# Nanobody edits at a helical face of an IS200/IS605 family transposase

A glutamate projects from a helix of the target, a bacterial IS200/IS605 family transposase, and hydrogen bonds to both backbone and side-chain atoms of the starting nanobody's CDR2 loop. The binding outcomes and structures described here come from prediction, and none has been measured.

Target sequence: MGLKRTSHAVYDTKYHLVWAPKYRKWILRGEIRKRAEEIFREIAEHHEFEIDTVEIAADHVHIFLSFPPRYSIAKVVGMLKGISASVIFKEYPEVKKELWGGEFWEDGYFARTVGDKVTVELIRK

Starting nanobody: QVQLQESGGGLVQAGGSLRLTCALSERNPDFYLLGWFRQPPGKEREFVASLFWGSERAHYTDSVKGRFTISRDNAENTLYLQMNSLKTEDTAVYYCAAIKPKPGDPRALEVYWGQGTQVTVSS

Modelled complex:
Amino acid sequence: MGLKRTSHAVYDTKYHLVWAPKYRKWILRGEIRKRAEEIFREIAEHHEFEIDTVEIAADHVHIFLSFPPRYSIAKVVGMLKGISASVIFKEYPEVKKELWGGEFWEDGYFARTVGDKVTVELIRK
Amino acid sequence: QVQLQESGGGLVQAGGSLRLTCALSERNPDFYLLGWFRQPPGKEREFVASLFWGSERAHYTDSVKGRFTISRDNAENTLYLQMNSLKTEDTAVYYCAAIKPKPGDPRALEVYWGQGTQVTVSS
């Protein structure tokens, strides 16, 4: 157990974030799944998010993490989804060609707090 | 604004080596990713290698794995691409790139490109 004394070393709220890939078949390629997790962890290192777990499966991504209160849930999800899609499309341009419309992740997400009042944000377009 | 300048390109025989250098203008940048891309004659720009800024984890396209090594030197503020066992298919203009959040909005990305350096591999 490592307690970090940064601007948010003592924040205790944990979040459970969930969203889905646009098309499940490209997630099953393994290398793309591994790369997405690496990018999420790099984003976290960059912004002082503290990831507990990342689980990427055929039909969902689950991330348990904490982040400084200066970030909203929507901003954190936007960063995780948007940056990862952009980097993956640059590194694997063939994936962009395979995806009509160019979206890597499905729109929307689910979010809840863990150990506090549950906050559910379901964003539908 | 980050500026990138490549050097080290040139003419080399197949099987030879070159080391590309990318000088970065910003000493303490807020990058996610540094990378090398290339544009072969008559083709679109393609990914070669990338390096995460924080973790320094490297990623390579399959065709260069085991032959190319991306690295950086923080003291010199420089990104490198060591290219060994060069093949004629490696002939291209090579570009370095940096990906960082826009100031004030970490959800928006900016991609900065160098001007390119020509690498020509003769048989």
């Amino acid at each position: 157990m490592g307690l970090k004394r940064t601007s948010h070393a003592v924040y205790d709220t944990k979040y459970h974030l969930v969203w889905a890939p646009k098309y499940r078949k490209w997630i099953l390629r393994g290398e793309i799944r591994k790369r997405a997790e690496e990018i999420f962890r790099e984003i976290a290192e960059h912004h002082e998010f503290e990831i507990d777990t990342v689980e990427i499966a055929a039909d969902h991504v689950h991330i348990f993490l904490s982040f400084p209160p200066r970030y909203s849930i929507a901003k954190v999800v936007g960063m995780l989804k948007g940056i990862s899609a952009s980097v993956i499309f640059k590194e694997y341009p063939e994936v962009k060609k395979e995806l009509w419309g160019g979206e890597f992740w499905e729109d929307g997400y689910f979010a809840r707090t863990v150990g506090d009042k549950v906050t559910v944000e379901l964003i539908r377009k | 604004q980050v500026q990138l300048q490549e050097s080290g390109g040139g003419l080399v025989q197949a099987g030879g080596s070159l080391r590309l250098t990318c000088a970065l203008s910003e000493r303490n940048p807020d990058f996610y990713l540094l990378g090398w891309f290339r544009q072969p004659p008559g083709k679109e720009r393609e990914f070669v290698a990338s390096l995460f800024w924080g973790s320094e984890r490297a990623h390579y396209t399959d065709s260069v794995k085991g032959r190319f090594t991306i690295s950086r030197d923080n003291a010199e503020n420089t990104l490198y691409l060591q290219m060994n066992s060069l093949k004629t298919e490696d002939t291209a203009v090579y570009y370095c790139a940096a990906i960082k959040p826009k100031p004030g909005d970490p959800r928006a990305l900016e991609v900065y490109w160098g001007q390119g350096t020509q690498v020509t591999v003769s048989s």

Numbering is sequential along each chain and follows no antibody scheme. The glutamate is target Glu42, part of a charged patch with Arg35, Glu38 and Glu91. The binder's CDR1 lies against target His46 and His47, while CDR3 covers the more hydrophobic Met79 and Ile83. Every edit is made to the binder, and each variant is compared with the baseline, the best design up to that point.

## Leucine in place of Tyr32 and aspartate in place of Ser50

Predicted binding is much weaker with this pair, and the starting design remains the baseline. Tyr32 sits against target Ile43, His46, His47 and Ile83 and hydrogen bonds to His47, while Ser50 hydrogen bonds to target Arg35 and Glu91. The variant cannot be placed reliably. Leucine lacks the ring and hydroxyl, and aspartate would bring negative charge near Glu91, so either edit could be responsible.

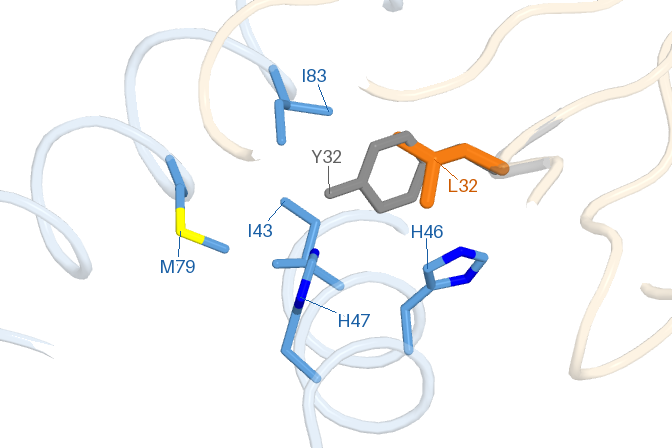
Leucine (orange) in place of Tyr32 (gray) is overlaid on the baseline pose, with target Ile43, His46, His47, Met79 and Ile83 in blue. Each close-up shows one of several predicted models, with close polar atoms joined by dashes; only those that persist from model to model count as bonds in the text.

## Leucine in place of Ser55 and histidine in place of Leu109

These edits are expected to hurt binding severely and are dropped. One removes the hydroxyl that bonds to target Glu42, and the other puts a polar ring where Leu109 meets target Ile83 and Ser86. No dependable complex emerges, and the two effects cannot be separated.

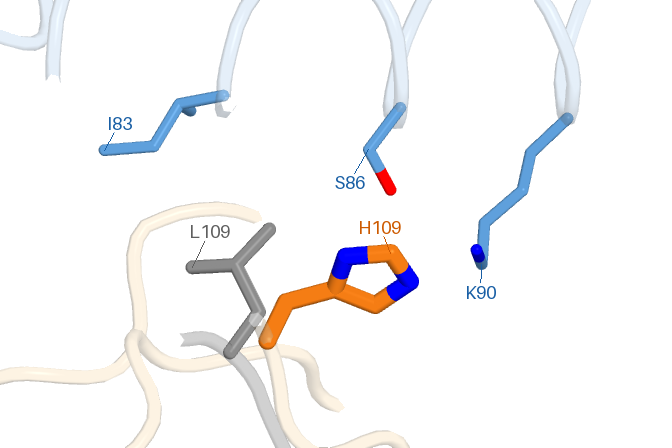
Histidine in place of Leu109 is overlaid on the baseline pose near target Ile83, Ser86 and Lys90.

## Alanine in place of Ser50

Predicted binding is sharply reduced, so serine stays. Alanine removes only the hydroxyl that links target Arg35 and Glu91, yet the binder's position becomes uncertain. This suggests that those hydrogen bonds help anchor CDR2.

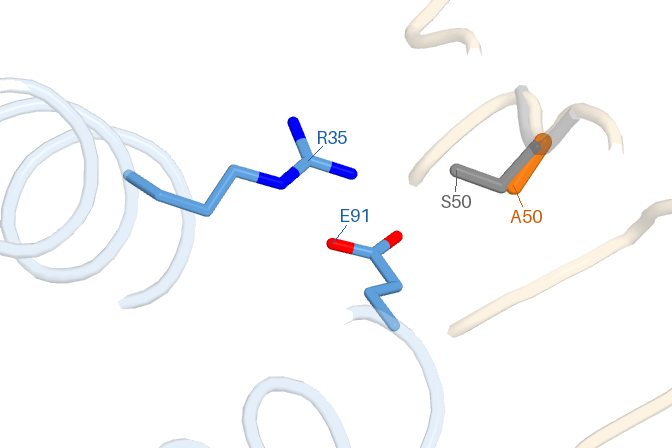
Alanine in place of Ser50 is overlaid on the baseline pose beside target Arg35 and Glu91.

## Proline in place of Ser55

This variant has weaker predicted binding and is not kept. Ser55 bonds to target Glu42 through its backbone and side chain, whereas proline rests against target Glu45. The salt bridge from binder Arg57 to target Glu38 also disappears. Proline has neither an amide hydrogen nor a hydroxyl to offer a carboxylate, which probably explains the loss.

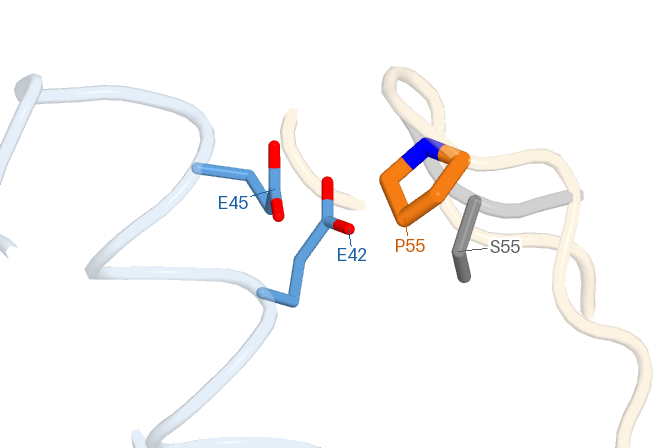
Proline in place of Ser55 is shown with target Glu42 and Glu45.

## Leucine in place of Phe52

Predicted binding is much stronger, and this variant becomes the baseline. Leucine keeps the ring's contacts with target Arg35, Glu38 and Glu42 but gives up Ile39. Binder Ser50 now fits against target Glu91, and binder Arg57 gains a backbone hydrogen bond with target Arg35, although the Ser55 side chain releases Glu42. The smaller residue may let CDR2 settle more favorably on the helix.

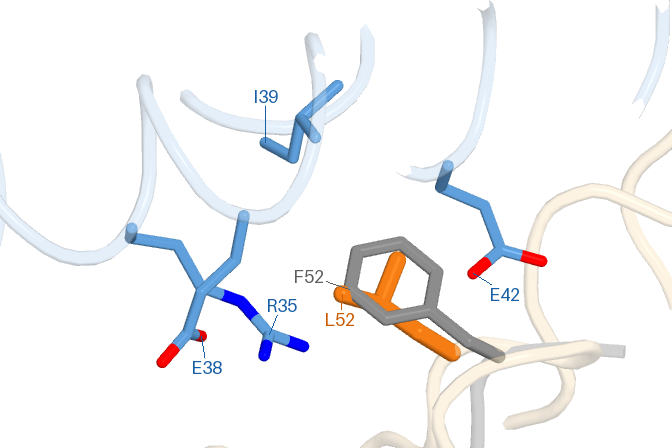
Leucine in place of Phe52 is shown with target Arg35, Glu38, Ile39 and Glu42.

## Phenylalanine in place of Tyr32 and serine in place of Arg107

Together these leave predicted binding essentially unchanged, and the baseline stands. Phe32 loses the hydrogen bond to target His47 and lies among Ile39, Glu42, Ile43, Ile83 and Val87. Ser107 touches target Gly78 but, unlike arginine, misses Met79. New hydrogen bonds from binder Asp30 to target His46 and from binder Ser55 to target Glu42 may offset the losses.

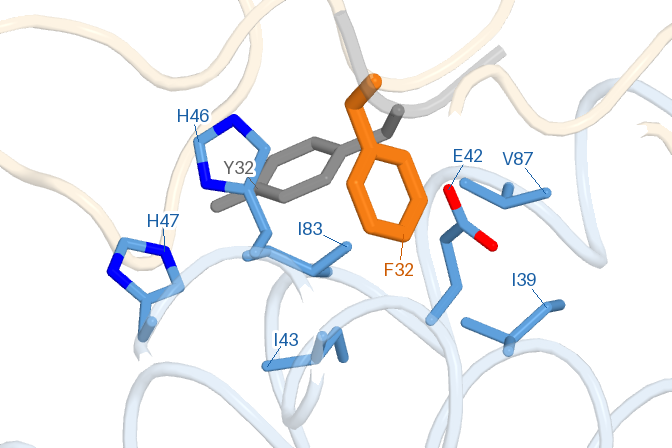
Phenylalanine in place of Tyr32 is shown with target Ile39, Glu42, Ile43, His46, His47, Ile83 and Val87.

## Leucine in place of Phe31

The edit greatly reduces predicted binding and is discarded. Phe31 only grazes target Glu42 and His46, and leucine finds no consistent partner. The binder shifts, losing the hydrogen bonds from Tyr32 to target His47 and from Ser50 to target Arg35, despite new packing by Leu52 and Trp53. The ring may therefore matter mainly for shaping CDR1.

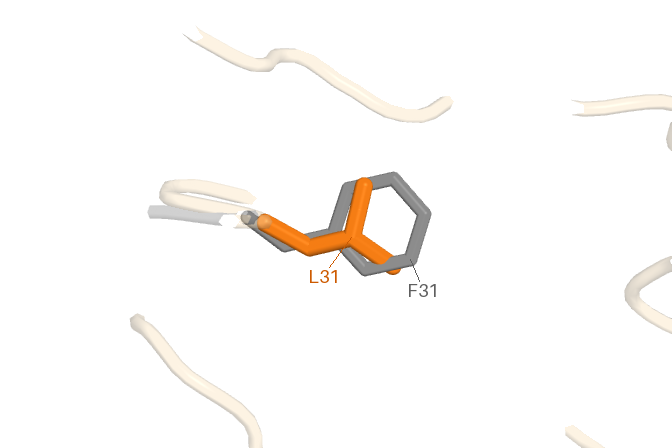
Leucine in place of Phe31 is shown with the baseline binder overlaid on the variant's pose.

## Serine in place of Tyr32 and methionine in place of Pro106

Binding is predicted to be far weaker, and neither edit is retained. The variant has no well-defined placement. Serine would leave space beside target His47 and Ile83, while losing the proline next to target Lys75 and Met79 could loosen CDR3.

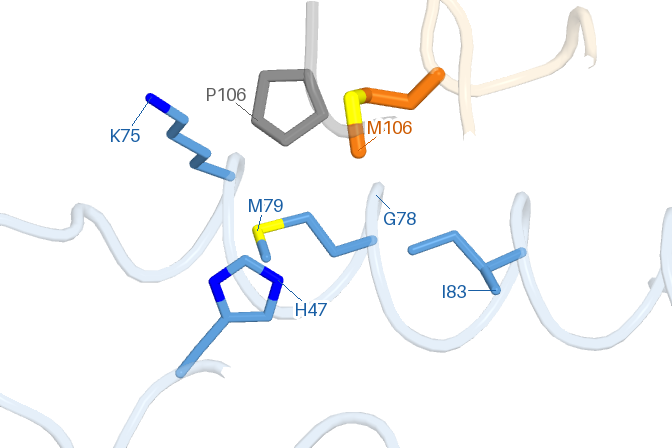
Methionine in place of Pro106 is overlaid on the baseline pose near target His47, Lys75, Gly78, Met79 and Ile83.

## Phenylalanine in place of both Tyr32 and Leu52

Predicted binding is about the same, so the baseline keeps Tyr32 and Leu52. Phe52 regains target Ile39, while the contacts that accompanied leucine disappear, as does a salt bridge from binder Lys65 to target Glu31. Phe32 gives up target His47, and binder Asp30 and Ser55 again bond to target His46 and Glu42, respectively. Since Phe52 with Tyr32 is the much poorer starting design, Phe32 appears to compensate here, implying that the two positions are interdependent.

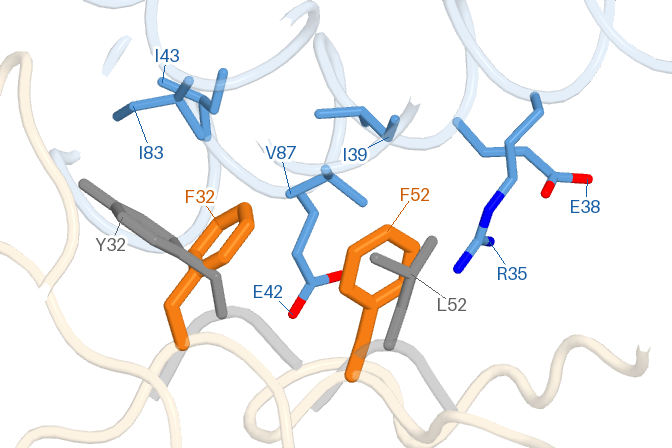
Phenylalanines in place of Tyr32 and Leu52 are shown with target Arg35, Glu38, Ile39, Glu42, Ile43, Ile83 and Val87.

## Phenylalanine in place of Ser55 and histidine in place of Pro106

A large drop in predicted binding rules out this pair. In the baseline, the Ser55 backbone bonds to target Glu42, and Pro106 rests on target Lys75 and Met79. Bulky rings could disturb either loop, but the modelled complex is too uncertain to show how.

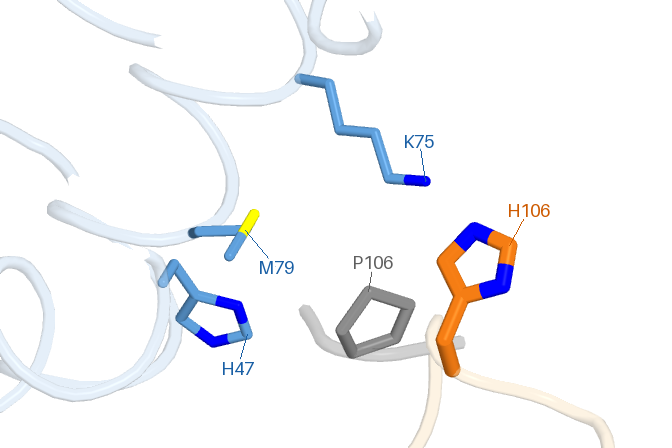
Histidine in place of Pro106 is overlaid on the baseline pose near target His47, Lys75 and Met79.

## Serine in place of Asp30 and asparagine in place of Ile99

The combination is expected to hurt binding badly and is set aside. Position 30 loses touch with target His46, and position 99 moves from target Lys90 to Trp100. The binder shifts, breaking polar links to target Arg35, Tyr92 and Glu31. Isoleucine may suit the hydrocarbon stem of Lys90 better than asparagine does, though either edit could drive the movement.

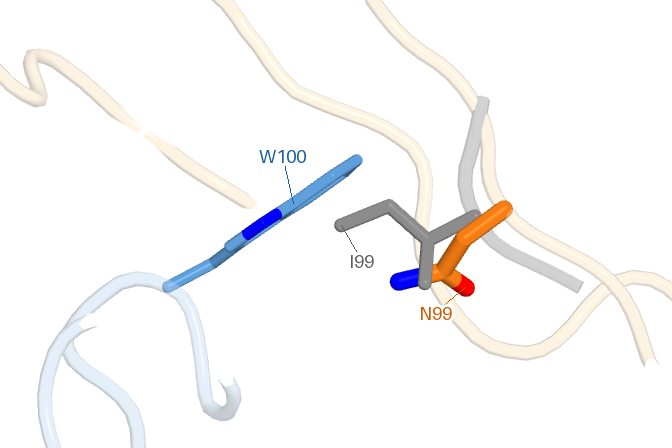
Asparagine in place of Ile99 is shown near target Trp100, with the baseline binder overlaid on the variant's pose.

## Leucine in place of Asp30 and glutamine in place of Arg107

Predicted binding is much reduced, and the baseline holds. Leu30 only brushes target His46, where aspartate sat closely. Gln107 keeps target Gly78 and Met79 and adds a hydrogen bond to Lys75, while binder Leu109 loses target Ser86. These modest changes do not explain so large a loss.

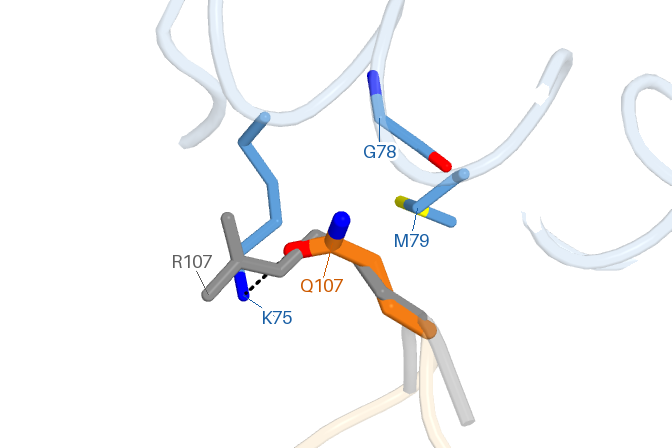
Glutamine in place of Arg107 is shown with target Lys75, Gly78 and Met79.

## Asparagine in place of Ser50

Asparagine makes predicted binding far weaker and is rejected. It keeps the hydrogen bond to target Glu91 but loses the close packing there and the bond to Arg35. Taken with the alanine variant, this suggests that the position needs a group both small and polar enough to bridge the two.

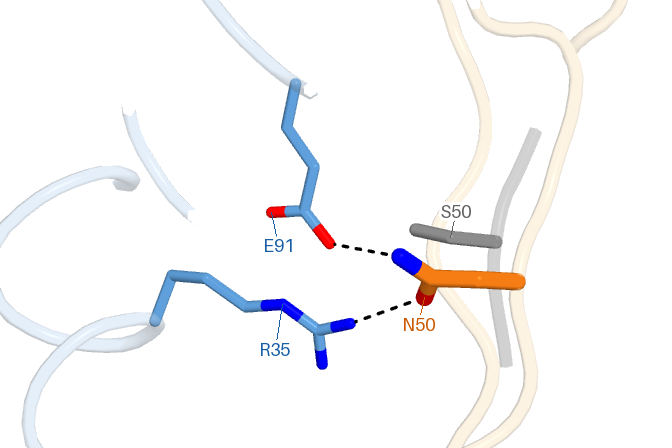
Asparagine in place of Ser50 is shown with target Arg35 and Glu91.

## Isoleucine in place of Leu33

Predicted binding falls steeply, so leucine remains. Leu33 contacts target Val87, and its isomer yields no reliable binding arrangement. Both are hydrophobic, so shape is the likely cause: branching closer to the backbone may crowd neighboring residues.

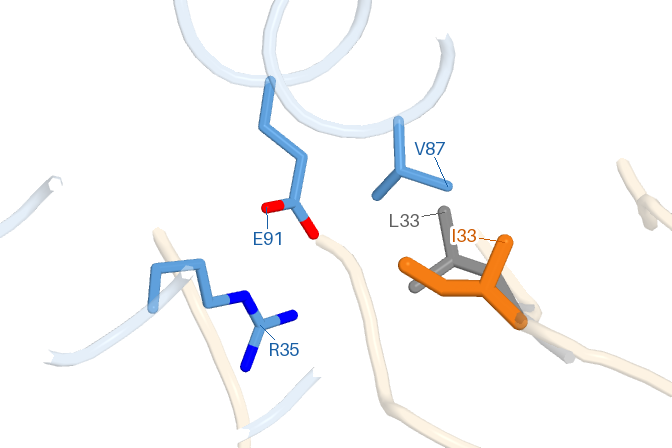
Isoleucine in place of Leu33 is overlaid on the baseline pose near target Arg35, Val87 and Glu91.

## Leucine in place of Gly54 and serine in place of Arg107

Predicted binding is improved, and both edits enter the baseline. Leu54 preserves the backbone hydrogen bond to target Glu42 and adds packing against Glu42, Glu45 and His46, while the binder's Ser55 hydroxyl regains Glu42. Ser107 keeps target Met79 but loses Gly78, and binder Leu109 loses target Ser86. The extra surface covered by leucine is a plausible source of the gain, but neither edit is tested alone.

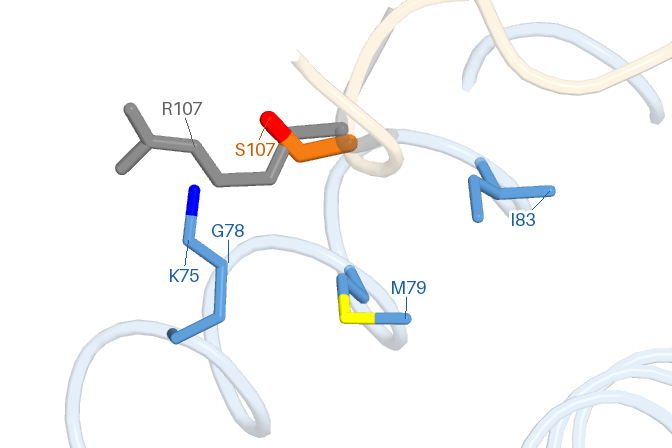
Serine in place of Arg107 is shown with target Lys75, Gly78, Met79 and Ile83.

## Serine in place of Asp30 and asparagine in place of Leu52

This variant is predicted to bind much more weakly and is not adopted. Asp30 has only marginal contact with target His46, whereas Leu52 lies along target Arg35, Glu38 and Glu42. Asparagine may cover their hydrocarbon stems poorly, but the variant has no trustworthy placement, and a role for Asp30 cannot be excluded.

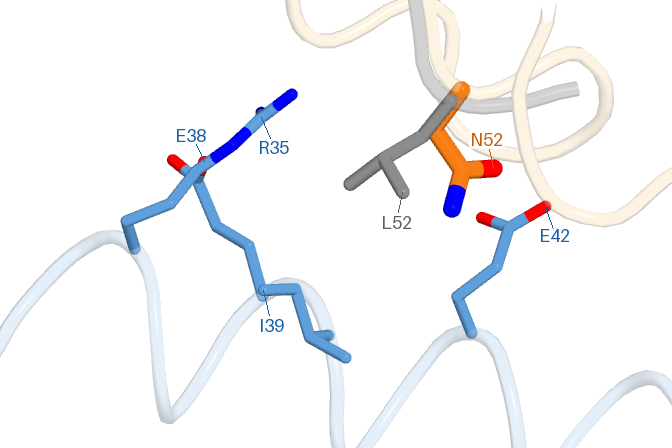
Asparagine in place of Leu52 is overlaid on the baseline pose with target Arg35, Glu38, Ile39 and Glu42.

## The resulting design and what the target favors

The best design carries leucine in place of Phe52, leucine in place of Gly54 and serine in place of Arg107. Its interface is modelled with confidence, and predicted binding is much stronger than at the start.

Final nanobody: QVQLQESGGGLVQAGGSLRLTCALSERNPDFYLLGWFRQPPGKEREFVASLLWLSERAHYTDSVKGRFTISRDNAENTLYLQMNSLKTEDTAVYYCAAIKPKPGDPSALEVYWGQGTQVTVSS

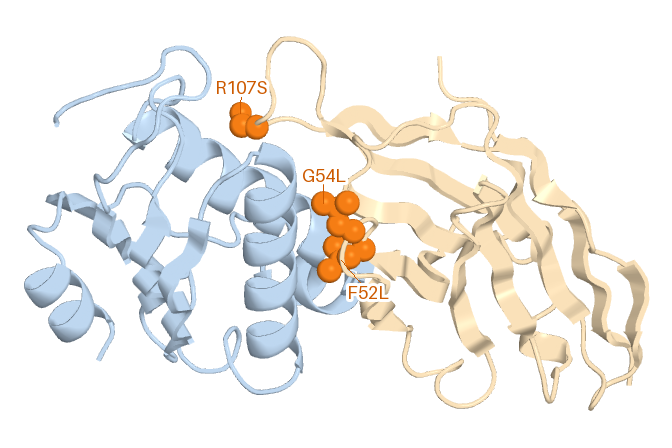
The final complex shows the target in pale blue and the binder in pale orange, with binder Leu52, Leu54 and Ser107 as orange spheres.

The predictions favor a CDR2 that combines precise hydrogen bonds with aliphatic packing. Binder Ser50 bridges target Arg35 and Glu91, while the backbone of residues 53 to 55 and the Ser55 hydroxyl hold target Glu42. Leucine suits position 52 and, at least alongside Ser107, position 54.

In CDR1 they favor Phe31, apparently for loop support, an aromatic ring at 32 against target Ile83, and Leu33 against target Val87. Binder Asp30 and the nonpolar CDR3 residues Ile99, Pro106 and Leu109 are also best retained, although that evidence comes only from paired edits.

The changes to avoid are those that break the Ser50 bridge, put proline at 55, or treat hydrophobic side chains at 31 and 33 as interchangeable, since each weakens predicted binding on its own.